Designing a minibinder for a Pseudomonas RepL domain protein

The binder covers an exposed strand and a neighbouring, largely hydrophobic helical surface on its target, a plasmid replication protein RepL domain-containing protein from Pseudomonas.

Target sequence: MSILIEDVLASEPDSFVKVYGYAYGMIAAVTLANRFSGVMLMIVTSNMDANNEFEISVGDIDKALDIREPKTRTKALNILRLSKLVEIIYDNRTSRYRIRVNTKAYLRGTKKRKPNKNKTFCEDLDFDILDSKGFIKQSAIDGYKVHDSRKANSGGAV

Starting binder, 71 residues: MRRRKELRLNLRDPDTGEYVDLYITYDADSPDAIRQILRQLNEFRRRNFPSGDPYFSRRNFRKLMKAILSL

The two are predicted to dock like this:
């Protein structure tokens, strides 16, 4: 039996998330392309802080998704990177990912606070990666290269 | 083995703050199950929240994640 999602989703008192219609097509496309990408996105967005930030270790991702091979995790994370729904930076010193969620796609629903500008990720989505039916093009997946991962690489993690 | 599943999401209306129930039924053994879930969610969103997007709770995300991972 895989690890229960509840173990990853810690209880938080006012945990509402706005999911913008602008981004729904891309959110659906990543989930259809890779179910782990969709689930990982939900883990991140449901647990992110008021700055749309979330941090998680390699071990916790693999445990939550019952992942046995690093390639399964990196493939799922790269689809998310390609989508621009999130920014994902790997810190090889701590084996943790720092994830920022695109404020054009999701916003943590605390009524009083706005995200810190120095910590936010906000970019236009590139809908050209989708085909005419709304699926992520295989050519976009195959051509994707994690440009800055070389600076943070460690064995199988990116 | 054919498994019909039902998923109840209780979404929060951005205008009133009240909760609106969405029931999604899907064929868990179908290779189309994820598409069935996502299409019903999007159609419900468009129909019921045309002036603003609904709020999702952690429980909503948990239910969706469990459904997708079980496939």
């Amino acid at each position: 039996m895989s690890i229960l999602i509840e173990d990853v989703l810690a209880s938080e008192p006012d945990s509402f998330v706005k999911v913008y219609g602008y981004a729904y097509g891309m959110i659906a496309a990543v989930t259809l392309a890779n179910r782990f990408s969709g689930v990982m996105l939900m883990i991140v967005t449901s647990n992110m802080d008021a700055n749309n930030e979330f941090e998680i270790s390699v071990g916790d991702i693999d445990k939550a998704l019952d992942i046995r091979e690093p390639k399964t995790r990196t493939k799922a994370l790269n689809i998310l990177r390609l989508s621009k729904l999130v920014e994902i930076i790997y810190d090889n010193r701590t084996s943790r990912y720092r994830i920022r969620v695109n404020t054009k796609a999701y916003l943590r629903g605390t009524k009083k606070r706005k995200p810190n500008k120095n910590k936010t990720f906000c970019e236009d989505l590139d809908f050209d990666i989708l085909d005419s039916k709304g699926f992520i093009k295989q050519s976009a997946i195959d051509g994707y290269k994690v440009h800055d991962s070389r600076k943070a690489n460690s064995g199988g993690a990116v | 083995m054919r498994r019909r599943k039902e998923l109840r999401l209780n979404l929060r209306d951005p205008d009133t703050g009240e909760y609106v129930d969405l029931y999604i039924t899907y064929d868990a053994d179908s290779p189309d199950a994820i598409r069935q879930i996502l299409r019903q969610l999007n159609e419900f969103r468009r129909r019921n929240f045309p002036s603003g997007d609904p709020y999702f709770s952690r429980r909503n995300f948990r239910k969706l994640m469990k459904a997708i991972l079980s496939l």

The binder's third strand pairs with the target's strand around Val17. Its first helix lies against target Tyr24, Ala28, Thr31 and Leu32, and its second against target Val39, Met42 and Ser46. Every structure here, like every gain, loss or unchanged outcome, is a computational estimate rather than a measurement. Each variant is made from, and compared with, the best design so far, called the incumbent.

1. In what direction, if any, would Leu64Tyr move predicted binding? Result: Sharply downward. Leu64, on the second helix, rests against target Met42, whereas the tyrosine variant cannot be placed reliably on the target. A larger, more polar ring may not fit there.

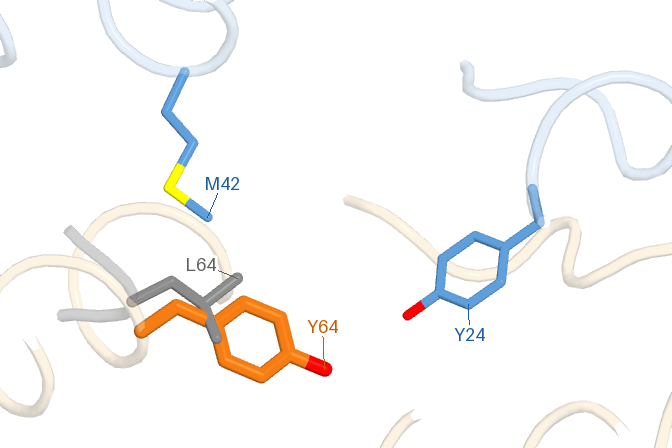
Leu64Tyr is shown with the old side chain in gray, the new in orange, and target Tyr24 and Met42 in blue. The close-ups each come from a single predicted structure, whose polar contacts are dashed; the text follows the consensus of the predictions, so the two can differ.

2. How does modelled binding shift, if at all, with Tyr55Asp + Arg58Lys? Result: It shifts upward, and this variant becomes the incumbent. On the third strand, Asp55 keeps tyrosine's contact with target Phe16 and replaces packing against target Lys18 with a salt bridge. On the second helix, Arg58 sits near the like-charged target Arg108, whereas Lys58 forms a salt bridge to target Glu12 and a hydrogen bond to Asn47. Better charge pairing is plausible, but neither edit is isolated.

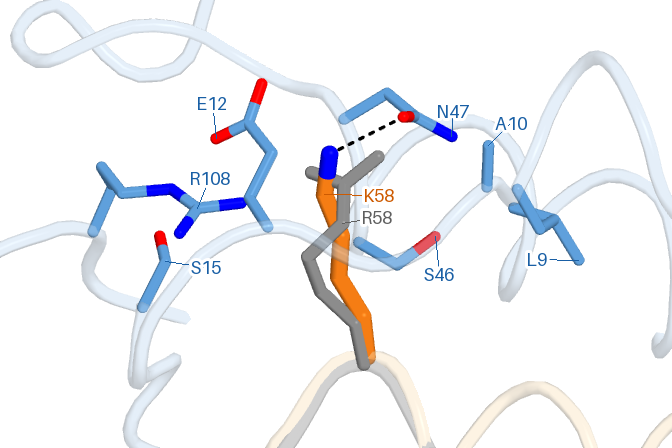
Arg58Lys is shown with target residues including Glu12, Ser46, Asn47 and Arg108.

3. Is Tyr19Phe + Phe61Tyr + Leu71Asn expected to enhance or reduce affinity? Result: It is expected to reduce it. Binder residue 19 still meets target Phe16, and the terminal residue 71 loses a faint contact with target Arg35. On the second helix, Tyr61 leaves target Val17 and Met42 for Val19, Tyr106 and a hydrogen bond to Thr45. The loss cannot be assigned to one edit.

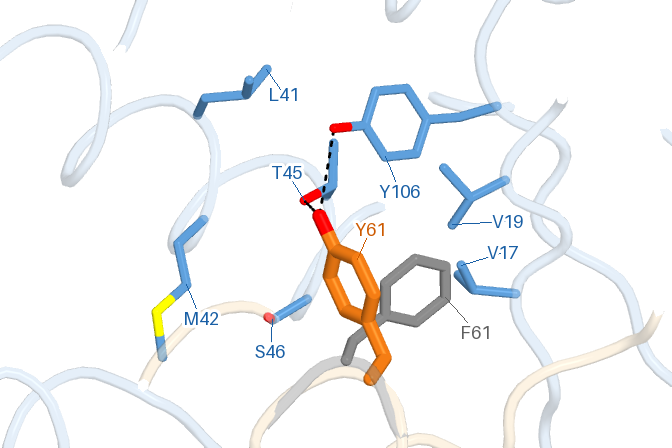
Phe61Tyr is shown near target Val19, Met42, Thr45 and Tyr106, with the old binder laid onto the new pose.

4. Which way, if any, would Ile34Leu + Arg45Asp + Phe61Thr move computed binding? Result: Far downward. In the incumbent, Ile34 and Arg45 hold the first helix against target Leu32, Gly21 and Tyr24, while Phe61 meets target Val17, Met42 and Ser46. With shape, charge and size changed together, no dependable complex emerges to distinguish their effects.

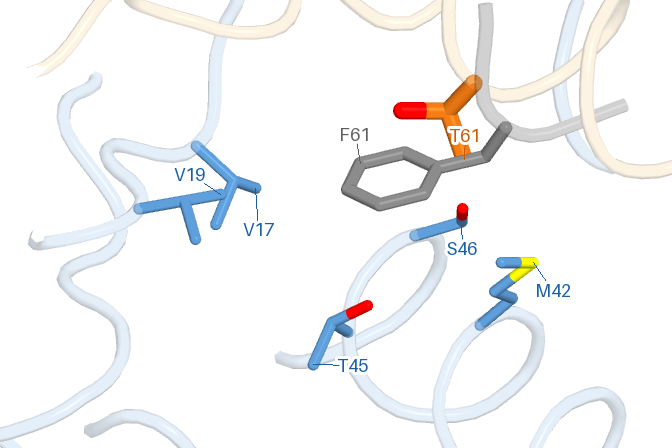
Phe61Thr is shown with target residues including Val17, Met42 and Ser46.

5. How does predicted binding shift, if at all, with Phe61Met? Result: It shifts downward. Methionine keeps the contact with target Ser46 but loses those with Val17 and Met42. In this incumbent, a flexible chain seems to span that patch less well than the ring.

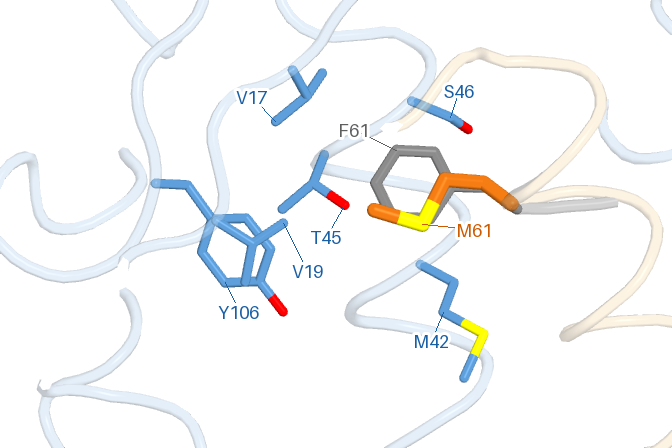
Phe61Met is shown near target Val17, Met42 and Ser46.

6. Is Ile34Val expected to be affinity-enhancing or affinity-reducing? Result: Expected to be strongly reducing. Valine retains target Leu32 and adds Thr31, while binder Lys66 loses target Met1. The shorter side chain may bury less hydrophobic surface, but the contacts do not explain so large a drop.

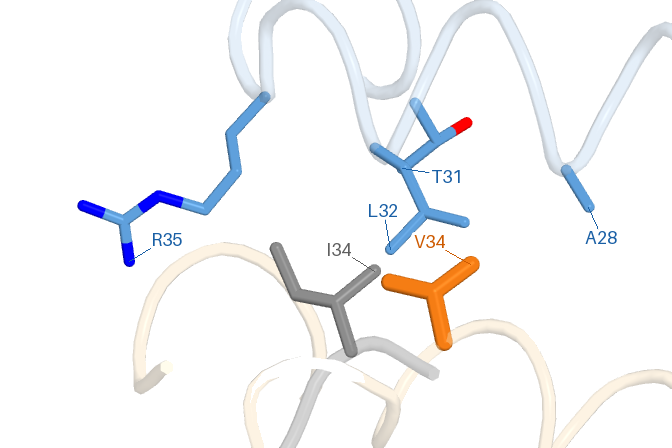
Ile34Val is shown with target Ala28, Thr31, Leu32 and Arg35.

7. In what direction, if any, would Lys66Phe move modelled binding? Result: Steeply downward. Lys66, on the second helix, touches target Met1 and forms a salt bridge with Glu6, whereas phenylalanine meets target Ile5. Binder Arg12 and Ser57 also lose target Phe16, and binder Phe61 loses target Met42, suggesting disruption beyond the missing charge pair.

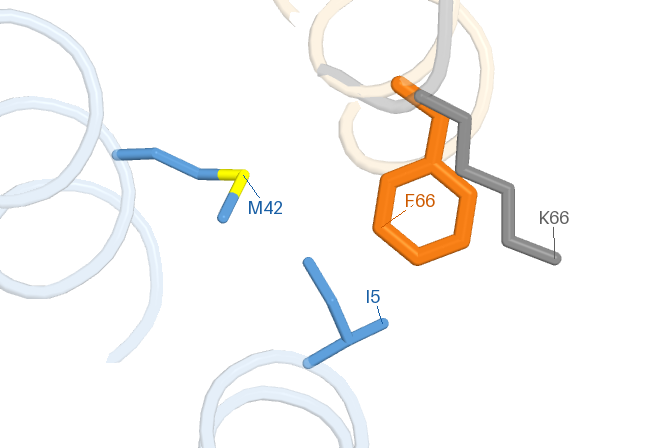
Lys66Phe is shown with target Ile5 and Met42, with the old binder laid onto the new pose.

8. How does computed binding shift, if at all, with Met65Leu + Ile68Leu? Result: It shifts far downward. Both second-helix positions keep target Val39, but residue 65 trades target Leu9 and Met42 for Ile5, and residue 68 trades target Arg35 for Thr31 and Met42. Binder Leu69 loses its backbone hydrogen bond to target Arg35. Similar hydrophobicity with different branching may reseat the helix.

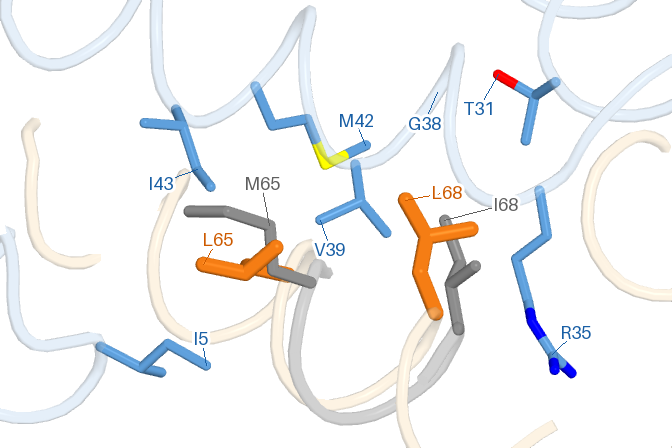
Met65Leu + Ile68Leu is shown near target Ile5, Thr31, Arg35, Val39 and Met42.

9. Is Arg12Pro + Phe56His + Lys58Ile expected to enhance or reduce affinity? Result: It is expected to reduce it greatly. The incumbent's Arg12 touches target Phe16, its Phe56 pairs with target Val17 and covers Val19, and its Lys58 binds target Glu12. The variant has no trustworthy placement. Proline in the first strand, a more polar ring and a lost charge could each contribute.

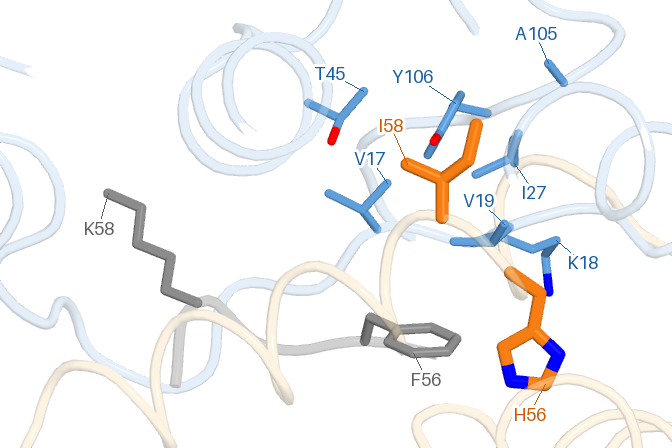
Lys58Ile and Phe56His are shown near target Val17, Val19 and Tyr106, with the variant laid onto the earlier pose.

10. Which way, if any, would Met1Gly + Leu41Ile + Met65Ser move predicted binding? Result: Strongly upward, giving a new incumbent. Binder residue 1 makes no lasting contact either way, and residue 41 stays against target Tyr24. Ser65 keeps target Val39 and Met42 but gives up Leu9 and Ile43. A smaller residue might let the helix settle better, though the contacts do not explain the gain and no edit is isolated.

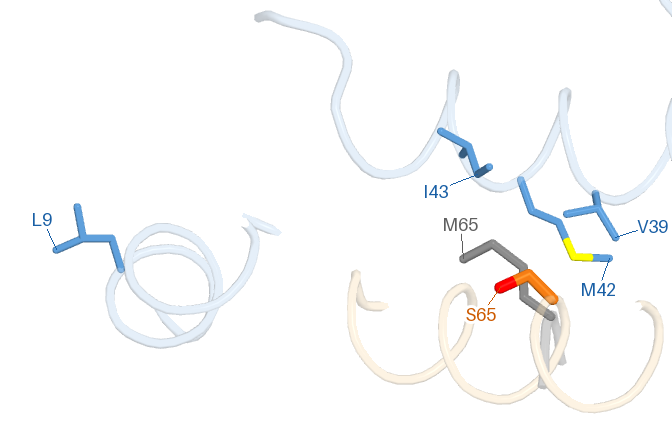
Met65Ser is shown with target Leu9, Val39, Met42 and Ile43.

11. How does modelled binding shift, if at all, with Pro54Val? Result: It shifts upward, and Val54 joins the incumbent. Both residues hydrogen-bond backbone to backbone with target Val19, and binder Ile34 now also reaches target Arg35. Valine favors strand geometry and has the backbone NH that proline lacks, so it probably steadies the pairing.

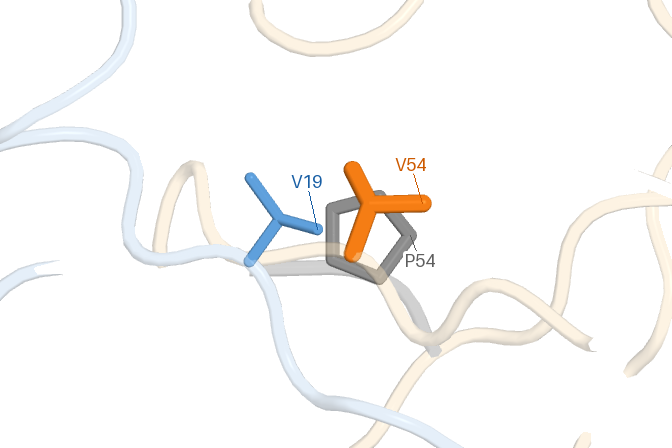
Pro54Val is shown with target Val19.

12. Is Asp55Tyr expected to be affinity-enhancing or affinity-reducing? Result: Expected to be neither, so Asp55 stays. In this incumbent, aspartate touches target Phe16 without its earlier salt bridge, and tyrosine touches both Phe16 and Lys18. The position appears to accept either chemistry.

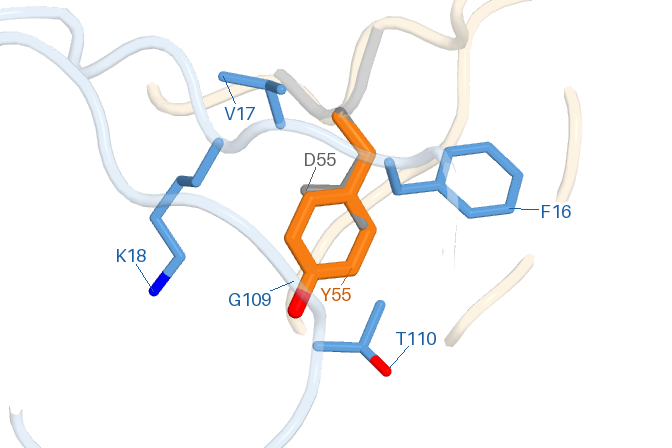
Asp55Tyr is shown near target Phe16, Val17 and Lys18.

13. In what direction, if any, would Asn60Asp move computed binding? Result: It stays about level, and the incumbent stands. Neither side chain at this second-helix position keeps contact with the target, which probably explains why the added charge matters little.

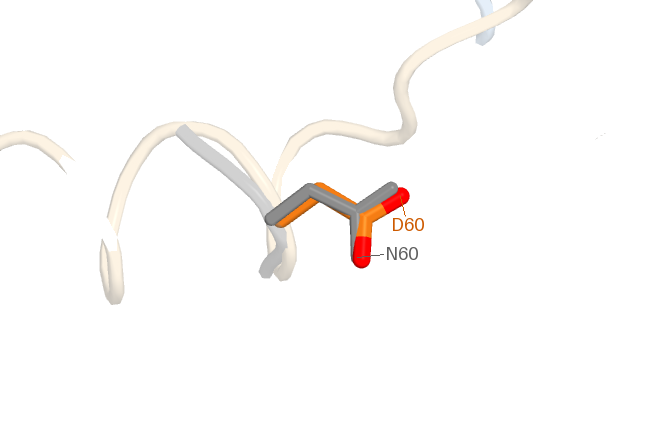
Asn60Asp is shown with no target residue close enough to draw.

14. How does predicted binding shift, if at all, with Phe61Tyr alone? Result: It hardly shifts, and Phe61 stays. Both rings lie against target Val17, Met42 and Ser46. Unlike in variant 3, tyrosine keeps phenylalanine's partners, so the hydroxyl seems tolerated in this background.

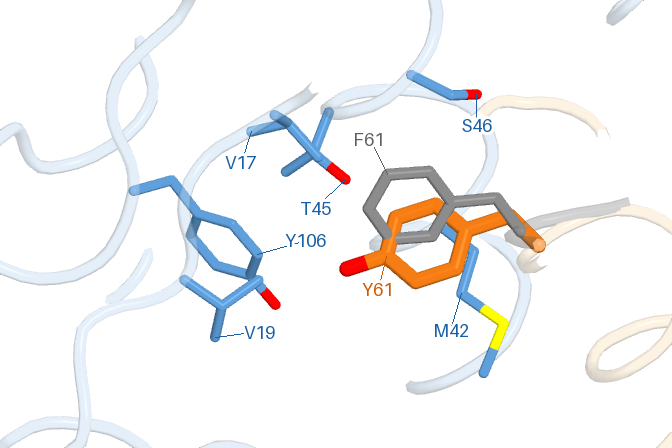
Phe61Tyr is shown near target Val17, Met42 and Ser46.

15. Is Arg35Met + Phe61Ser expected to enhance or reduce affinity? Result: It is expected to do neither, and the incumbent stands. Ser61 only grazes target Met42 and Ser46 and loses Val17. On the first helix, binder Met35 lies against target Leu32 and Phe135, where arginine merely brushes Leu32. The new packing may offset the lost ring, or the ring may matter less in this background.

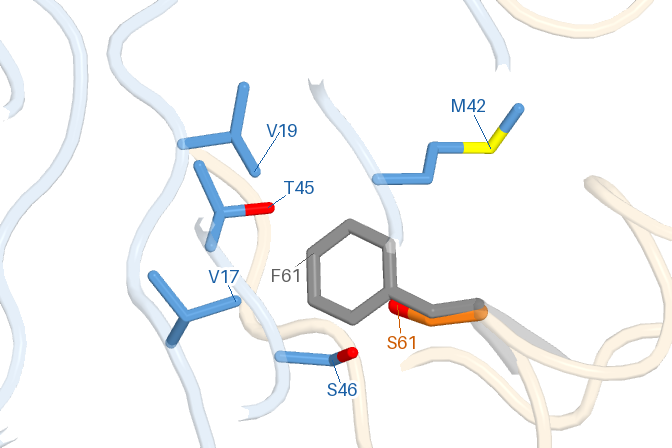
Phe61Ser is shown near target Val17, Met42 and Ser46.

16. Which way, if any, would Arg12Met + Ser57Trp + Ser65Met move modelled binding? Result: Far downward. Binder Arg12 and the loop residue Ser57 both touch target Phe16, and binder Ser65 meets target Met42. The variant finds no convincing bound arrangement. Crowding at either former serine is possible, but the edits cannot be separated.

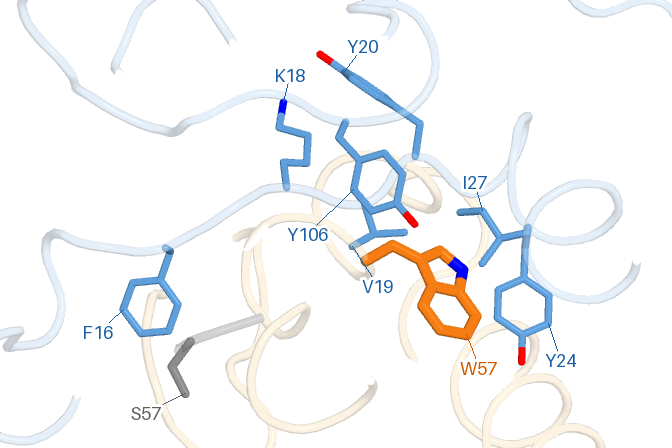
Ser57Trp is shown near target Phe16, Val19 and Tyr24, with the variant laid onto the earlier pose.

The best design is variant 11, which carries Met1Gly + Leu41Ile + Pro54Val + Tyr55Asp + Arg58Lys + Met65Ser. It is predicted to bind far better than the start, with a confidently modelled interface.

Final sequence: GRRRKELRLNLRDPDTGEYVDLYITYDADSPDAIRQILRQINEFRRRNFPSGDVDFSKRNFRKLSKAILSL

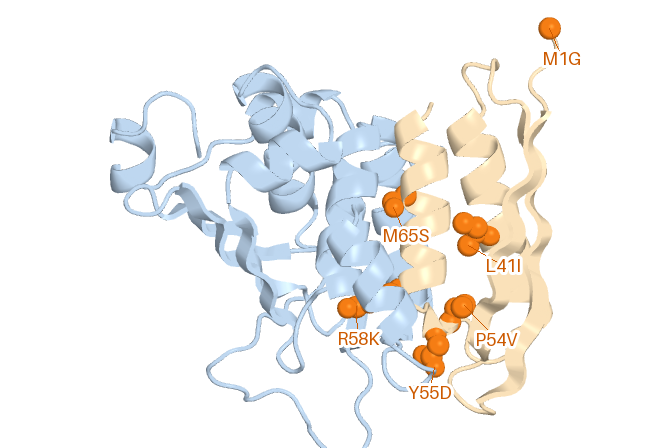
The final complex is shown with the target in pale blue, the binder in pale orange and side chains that differ from the start as orange spheres.

The predictions favor a binder that extends the target's strand, with a strand-forming Val54 paired to target Val19 and an aromatic Phe56 paired to target Val17. Binder Arg12, Tyr19, Ser57 and either Asp or Tyr at 55 surround target Phe16. On the helices, they favor aliphatic side chains: binder Ile34 and Leu38 against target Leu32, binder Ile41 against target Tyr24, binder Leu64 against target Met42, and binder Ile68 and Leu69 against target Val39. Binder position 61 is served by Phe or, in the final background, Tyr, although a ring may not be essential. Binder Ser65 and Lys58 are favored only as parts of combined edits.

The clearest edits to avoid are Leu64Tyr, Ile34Val and Lys66Phe, each predicted to be very costly alone, and to a lesser degree Phe61Met. All are tested in earlier incumbents, and neither Lys58 nor Lys66 is among the binder's final contacts, so a side chain's value should be judged in the design that carries it.